Side-chain swaps in a minibinder against a DUF5615 domain-containing protein

The target is a bacterial DUF5615 domain-containing protein.

Target sequence: MKVLLDVGVSPRLRRPLREQLGVVAVESAELHNWGSLRDDELLAAAKRGGFTAFVTTDKRMAAEQPHAPVAIIAVDHGTRAGLVAGAAGIAEAIRSTRPGEHRLVPIARVRR

Starting binder sequence: LEREIEAIARAVPDPGDQDLIRRVLRAQFGELREAAREARASGGSPAARRAVRAQMQAIRNVHRVWAEEFGPDSEMIRELRELMRVEFRAAS

Folding the sequences together gives this model.
């Protein structure tokens, strides 16, 4: 299992998510030169890279890719503290979501 | 370049992180050097110069991600920043 974090998702989520999943490979998409790819091209590149799940703040992408080659986990907003605190819920969504499916994970706003 | 990349990778303790750092930096600085060679070969065409700047930005993004993850004052980031200064000047 390999998890890709979209550019809008704080890289500080990487470690808590690894701890929840027991996997060694969570990577930020900014480590790849994929920034100019269309959404379908990005997801295809993720599949070719061995990723099985994609975590994003872009709920529209999740809804608009019904045949995505990876599971799409959409978080409803992306504050660093909220994402880190919600890592267990994100991990559960990753475990229960298959390629071609998507899941929305509500993230509590912290300090609001 | 390889010597500097190895020094950056060895500044972090986890071997898996070391391997990731080597892979990413070889690819990213390799792309920068290739773009710079093509810009010189083209006489500095606007398209070739844009490619160099785009690759510099990609490397700045790597720096931002790892500064957040490993600490902006960490030895790894200091060494990465120095390599960026040298390679960006050479590619300009």
């Amino acid at each position: 299992m390999k998890v890709l974090l979209d550019v809008g998702v704080s890289p500080r989520l990487r470690r808590p998510l690894r701890e929840q999943l027991g996997v060694v490979a969570v990577e930020s998409a900014e480590l790849h030169n994929w920034g100019s790819l269309r959404d379908d091209e990005l997801l295809a590149a993720a599949k070719r890279g061995g990723f099985t799940a994609f975590v994003t703040t872009d709920k529209r992408m999740a809804a608009e890719q019904p045949h995505a080659p990876v599971a799409i986990i959409a978080v409803d907003h992306g504050t660093r503290a909220g994402l880190v605190a919600g890592a267990a819920g994100i991990a559960e969504a990753i475990r229960s979501t298959r390629p071609g499916e998507h899941r929305l994970v509500p993230i509590a706003r912290v300090r609001r | 370049l390889e010597r500097e990349i190895e020094a950056i990778a060895r500044a972090v303790p986890d071997p898996g992180d070391q391997d990731l750092i080597r892979r990413v930096l070889r690819a990213q600085f390799g792309e920068l050097r290739e773009a710079a060679r093509e810009a010189r070969a083209s006489g500095g065409s606007p398209a070739a110069r844009r490619a160099v700047r785009a690759q510099m930005q990609a490397i700045r993004n790597v720096h931002r991600v790892w500064a957040e993850e490993f600490g902006p004052d960490s030895e790894m980031i200091r060494e990465l920043r120095e390599l960026m200064r040298v390679e960006f000047r050479a590619a300009s």

All structures and outcomes here are computed predictions, and none has been measured in an experiment.

How does the binder mutant Q28A+E69L compare with the starting design?

Result: Predicted affinity falls sharply, and the starting design remains the running best. Gln28, on the binder's second helix, originally hydrogen-bonds to the target's Asn33, while Glu69, on the third, forms a salt bridge with the target's Arg14. Neither new side chain can make those bonds. The mutant has no reliable modelled pose, and either swap could be responsible.

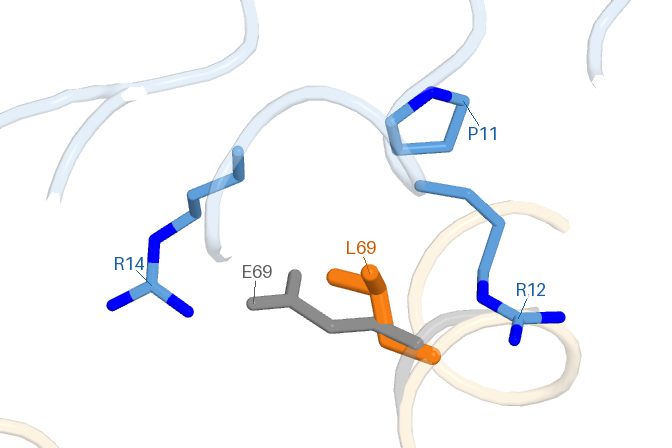
E69L is overlaid on the earlier pose near target Pro11, Arg12 and Arg14, with the old side chain gray, the new one orange and target residues blue. In every panel, a dashed line is a polar contact in that particular model; the text counts only contacts that most of the models share.

What happens with A58N+W66I, both on the third helix?

Result: The pair is predicted to be deleterious and is dropped. Ala58 only grazes the target's Asn33, and Trp66 rests against the target's Leu31. Asparagine may crowd the first site, or isoleucine may underfill the second, but the pose is too uncertain to tell.

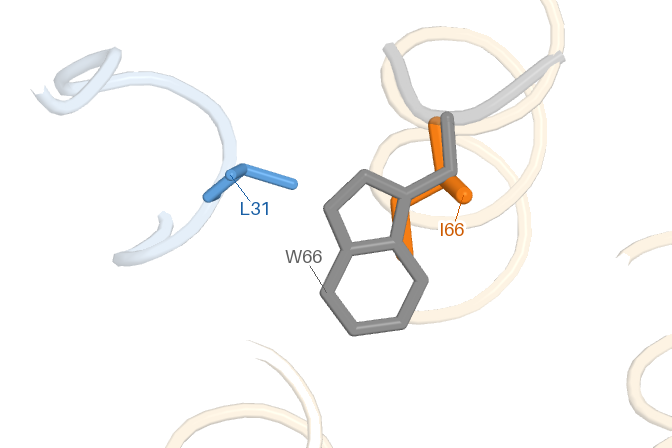
W66I is shown with target Leu31.

How does V65W+E69R fare on the same helix?

Result: It comes out far behind in the prediction and is discarded. Val65 nestles among the target's Pro11, Glu30 and Leu31, where tryptophan may be too large. Arginine at 69 would face the target's Arg14 with a like charge. Both explanations are inferences, since no dependable pose emerges.

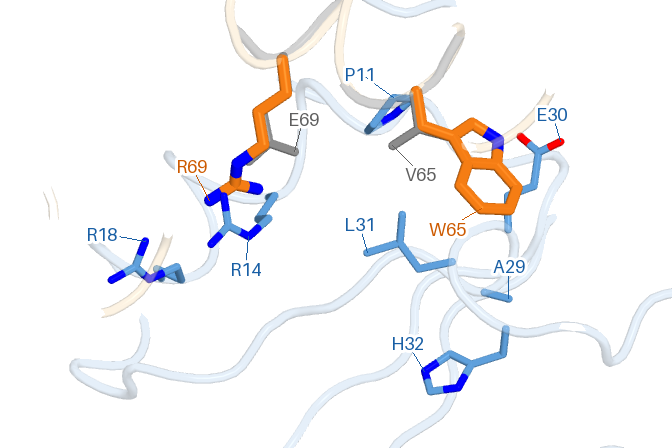
V65W and E69R are overlaid on the earlier pose near target Pro11, Arg14, Glu30 and Leu31.

What does E34R+A58G do?

Result: Predicted affinity rises greatly, and this mutant becomes the running best. The contacts do not explain the gain. Position 34, on the binder's second helix, has no lasting target contact as glutamate or arginine, and Gly58 brushes the target's Asn33 much as alanine did. Losing a methyl group might let the third helix settle more comfortably, but this pair alone cannot assign credit.

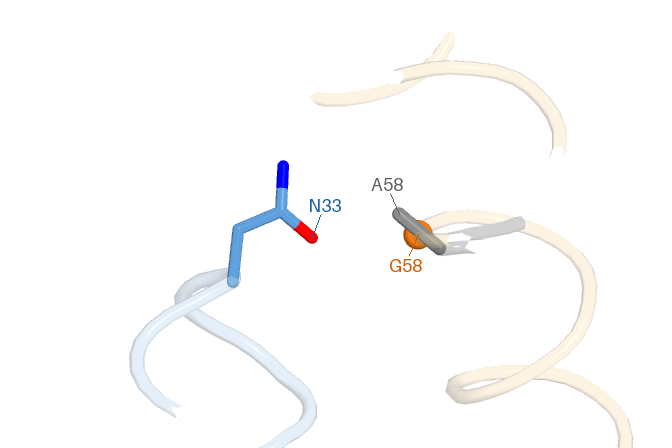
A58G is shown with target Asn33.

How do the neighboring swaps E68Y+E69W compare with the running best?

Result: They are predicted to be highly damaging and are not kept. The binder's Glu68 hydrogen-bonds to the target's Ser10, lies against Pro11 and Arg12, and makes a backbone hydrogen bond with Arg12. Glu69 pairs with the target's Arg14. Replacing both acids with large rings may be too much for this arginine-rich patch, and the mutant cannot be placed with confidence.

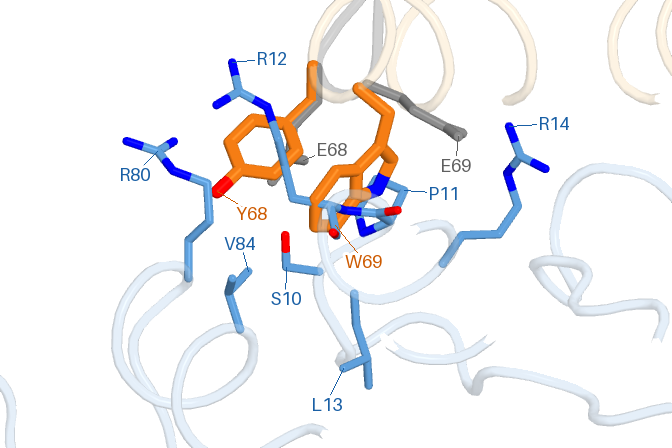
E68Y and E69W are overlaid on the earlier pose near target Ser10, Pro11, Arg12, Arg14 and Arg80.

What is the effect of Q28A+M76V?

Result: Predicted affinity falls steeply, so the running best stands. The binder's Gln28 hydrogen-bonds to both Asn33 and the Leu31 backbone of the target, which alanine's side chain cannot do. Met76, on the fourth helix, makes no consistent target contact. That makes Q28A the likelier cause of the uncertain pose, although M76V could disturb the binder's own fold.

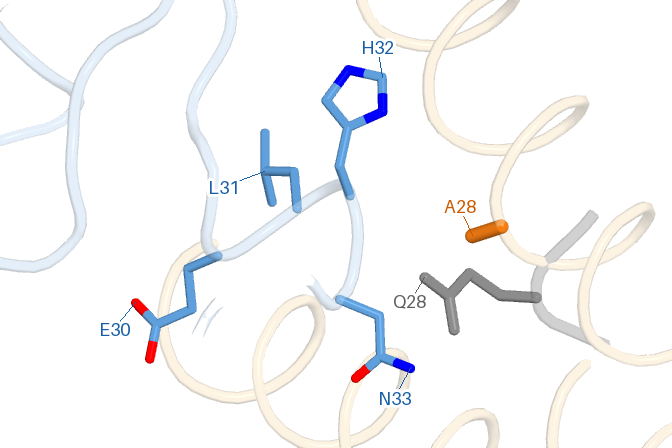
Q28A is shown with target Glu30, Leu31, His32 and Asn33.

Where does G58A+E69L land?

Result: This mutant comes out behind in the prediction and is set aside. Ala58 just touches the target's Asn33, as glycine does. Leu69 trades the Arg14 salt bridge for packing against the target's Pro11, and the binder's Asp17 loses a salt bridge with the target's Arg18. This comparison does not separate the two swaps.

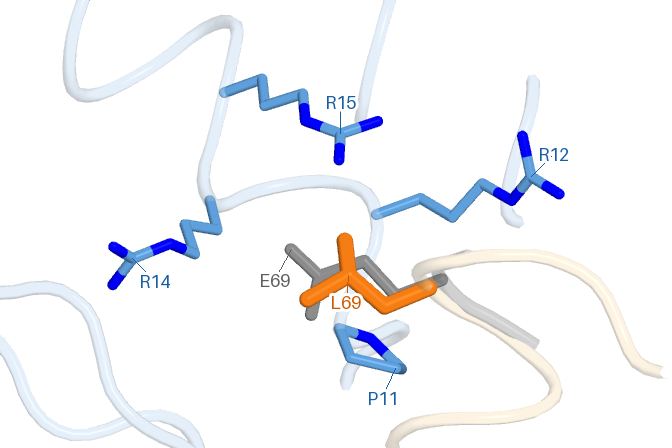
E69L is shown with target Pro11, Arg12, Arg14 and Arg15.

What follows from Q28A+E69M?

Result: The prediction puts it far behind, with no trustworthy pose, and it is dropped. Gln28's hydrogen bonds to the target's Leu31 and Asn33 are again impossible, as is Glu69's salt bridge with Arg14. Q28A has now fared badly with three different partners, which points toward the glutamine without proving its role.

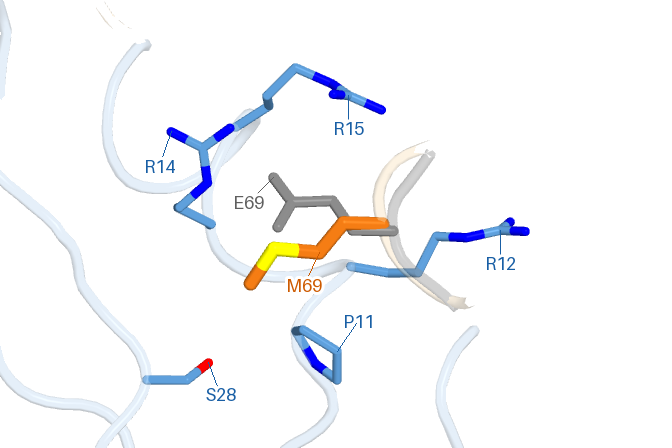
E69M is overlaid on the earlier pose near target Pro11, Arg12, Arg14, Arg15 and Ser28.

What does E69L do by itself?

Result: It is predicted to be beneficial and joins the running best. Leu69 packs against the target's Pro11, and the binder's Val65 gains contact with the target's Ser28. Covering the nonpolar proline ring apparently outweighs losing the Glu69 salt bridge to Arg14 and the Asp17 bridge to Arg18. Since this mutant differs from G58A+E69L only at 58, that earlier loss can be traced to alanine replacing glycine.

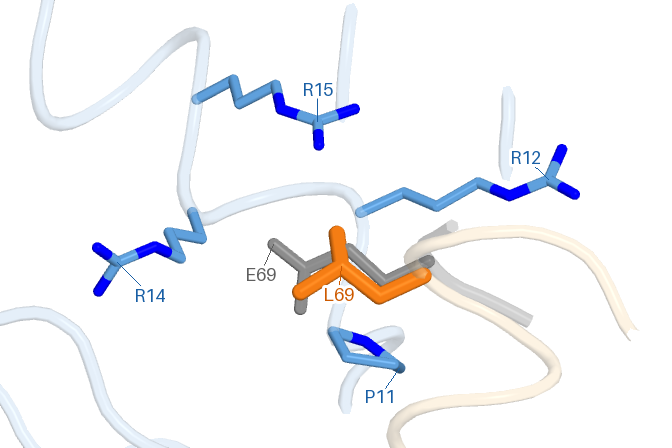
E69L is shown beside target Pro11, Arg12, Arg14 and Arg15.

How does W66F+L69F perform?

Result: Predicted affinity rises, and both swaps are carried forward. Phe66 keeps tryptophan's contact with the target's Leu31, while Phe69 reaches Arg14 as well as Pro11. A flat ring can lie against both proline and arginine, which may help, though neither swap is tested alone. The binder's Glu68 gains a salt bridge with the target's Arg12 and loses its hydrogen bond to Ser10. On the second helix, Leu20 leaves the target's Leu31, and Arg23 approaches the target's like-charged Lys2.

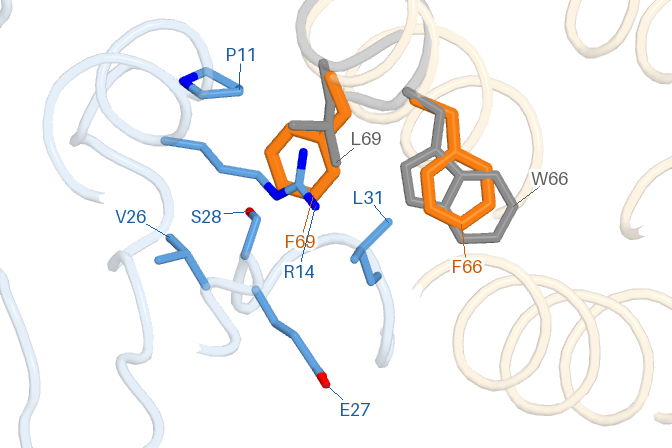
W66F and L69F are shown near target Pro11, Arg14 and Leu31, with the old binder overlaid on the new pose.

What does the prediction make of Q28A+F69E?

Result: The pair is predicted to be strongly deleterious and is not adopted. It removes Gln28's hydrogen bonding to the target's Leu31 and Asn33, along with the ring covering Pro11 and Arg14. Glutamate at 69 was compatible with earlier designs, so the lack of a clear pose again casts suspicion on Q28A.

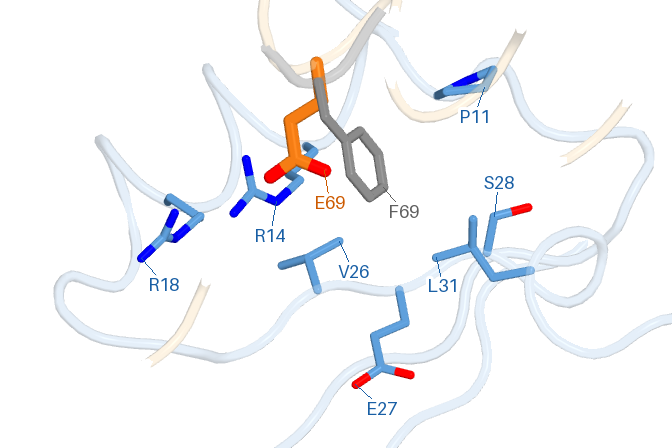
F69E is overlaid on the earlier pose near target Pro11, Arg14 and Leu31.

What happens with the single swap E68H?

Result: Predicted affinity falls a long way, and Glu68 stays. This glutamate packs against the target's Pro11 and Arg12 and forms a salt bridge with the latter. Histidine lacks both its negative charge and its flexible shape. No settled pose results, but the lone swap shows that this position matters in the prediction.

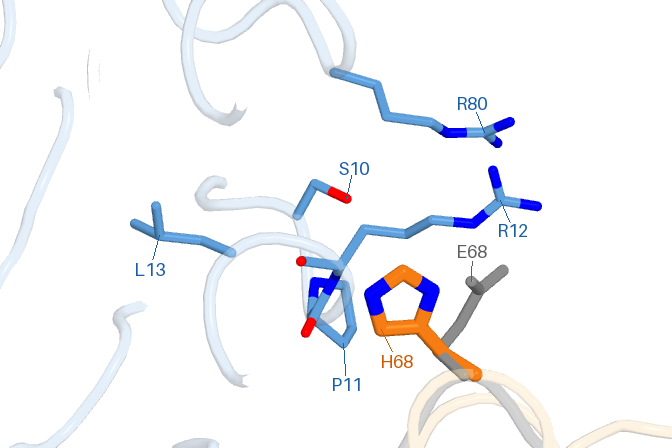
E68H is overlaid on the earlier pose near target Ser10, Pro11, Arg12 and Arg80.

How does V65M+F69W compare?

Result: It comes out well behind in the prediction, a large loss that leaves the running best unchanged. Met65 keeps valine's contacts with the target's Pro11, Ser28, Glu30 and Leu31. Trp69 retains Pro11 and Arg14, adds Leu31 and hydrogen-bonds to the Pro11 backbone, while the binder's Glu68 loses its packing on Pro11. The contacts hardly explain so large a drop, though two bigger side chains may crowd this surface.

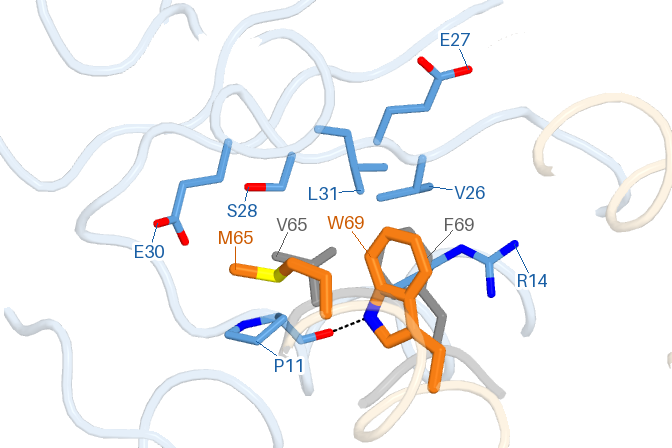
V65M and F69W are shown with target Pro11, Arg14, Ser28, Glu30 and Leu31.

What is the effect of R23T on the second helix?

Result: It is predicted to be neutral and is not carried forward. Arg23 forms a salt bridge with the target's Glu27 but also sits near Lys2, so attraction and repulsion may roughly cancel. Thr23 makes no persistent target contact, and the binder's Glu68 picks up a salt bridge with the target's Arg80.

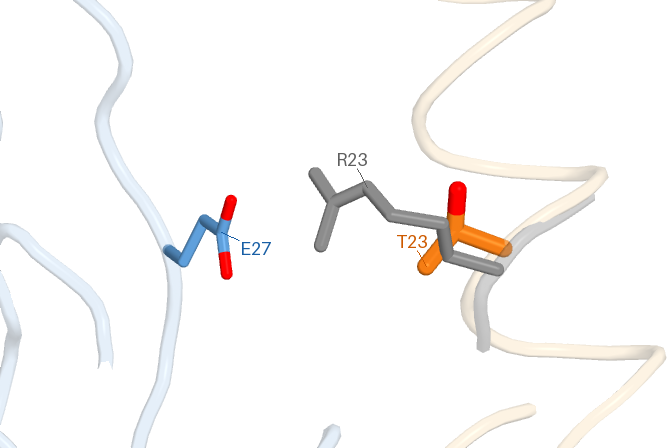
R23T is shown with target Glu27.

How does R23N+V24W fare?

Result: Predicted affinity falls heavily, and the mutant is discarded. Asparagine gives up the charge that pairs with the target's Glu27, but threonine did so without penalty. The likelier problem is bulky tryptophan where Val24 meets the target's Leu31, although the pose is too uncertain to confirm a clash.

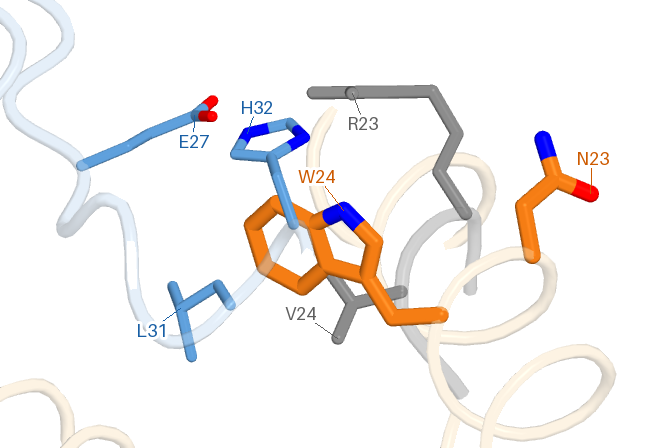
R23N and V24W are shown with target Glu27, Leu31 and His32.

What does Q28S+E68Y do?

Result: The pair is predicted to be severely damaging, and the running best holds. Serine is probably too short to reproduce Gln28's hydrogen bonds to the target's Asn33 and Leu31 backbone, and tyrosine cannot replace Glu68's salt bridge with Arg12. No convincing pose is found, and either change could account for that.

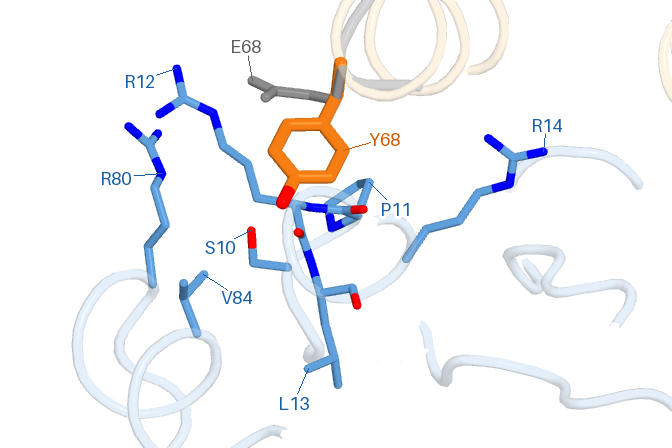
E68Y is overlaid on the earlier pose near target Ser10, Pro11, Arg12 and Arg80.

The best design overall carries E34R+A58G+W66F+E69F. It comes out far ahead of the start in the prediction, with a confidently modelled interface.

Final binder sequence: LEREIEAIARAVPDPGDQDLIRRVLRAQFGELRRAAREARASGGSPAARRAVRAQMQGIRNVHRVFAEFFGPDSEMIRELRELMRVEFRAAS

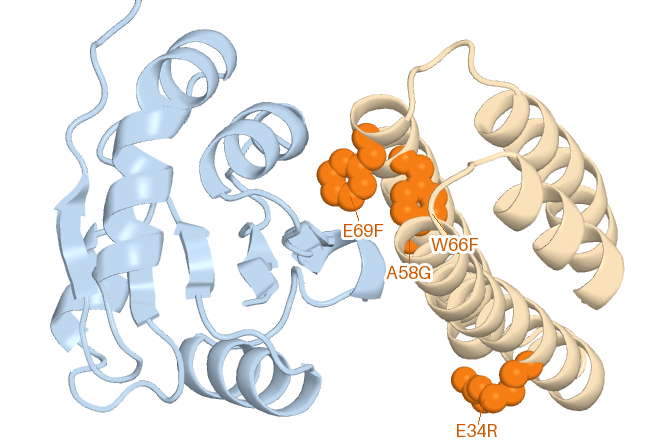
The final complex is shown with the target pale blue, the binder pale orange and side chains that differ from the start as orange spheres.

The predictions favor a nonpolar center on the binder, with Val24, Val62, Val65 and Phe66 around the target's Leu31, and Val65 and Phe69 over its Pro11. Leucine beats glutamate at 69, and phenylalanine does better still when accompanied by Phe66. Glycine is preferred to alanine at 58, while the contribution of Arg34 is unresolved.

Around that center, they favor Glu68 against the target's Arg12 and Gln28 against its Asn33 and Leu31 backbone. Every mutant replacing either does far worse, though only position 68 is changed alone. The binder's Asp17, Gln55 and Arg64 also pair with the target's Arg14, Asn33 and Glu30, respectively, but are untested, and the Arg23 salt bridge appears dispensable.

On these predictions, avoid shortening Gln28, putting a ring at 68 or adding bulk at 58. Larger residues at 24 and 65, and tryptophan at 69, also look unfavorable, although that evidence comes only from paired swaps.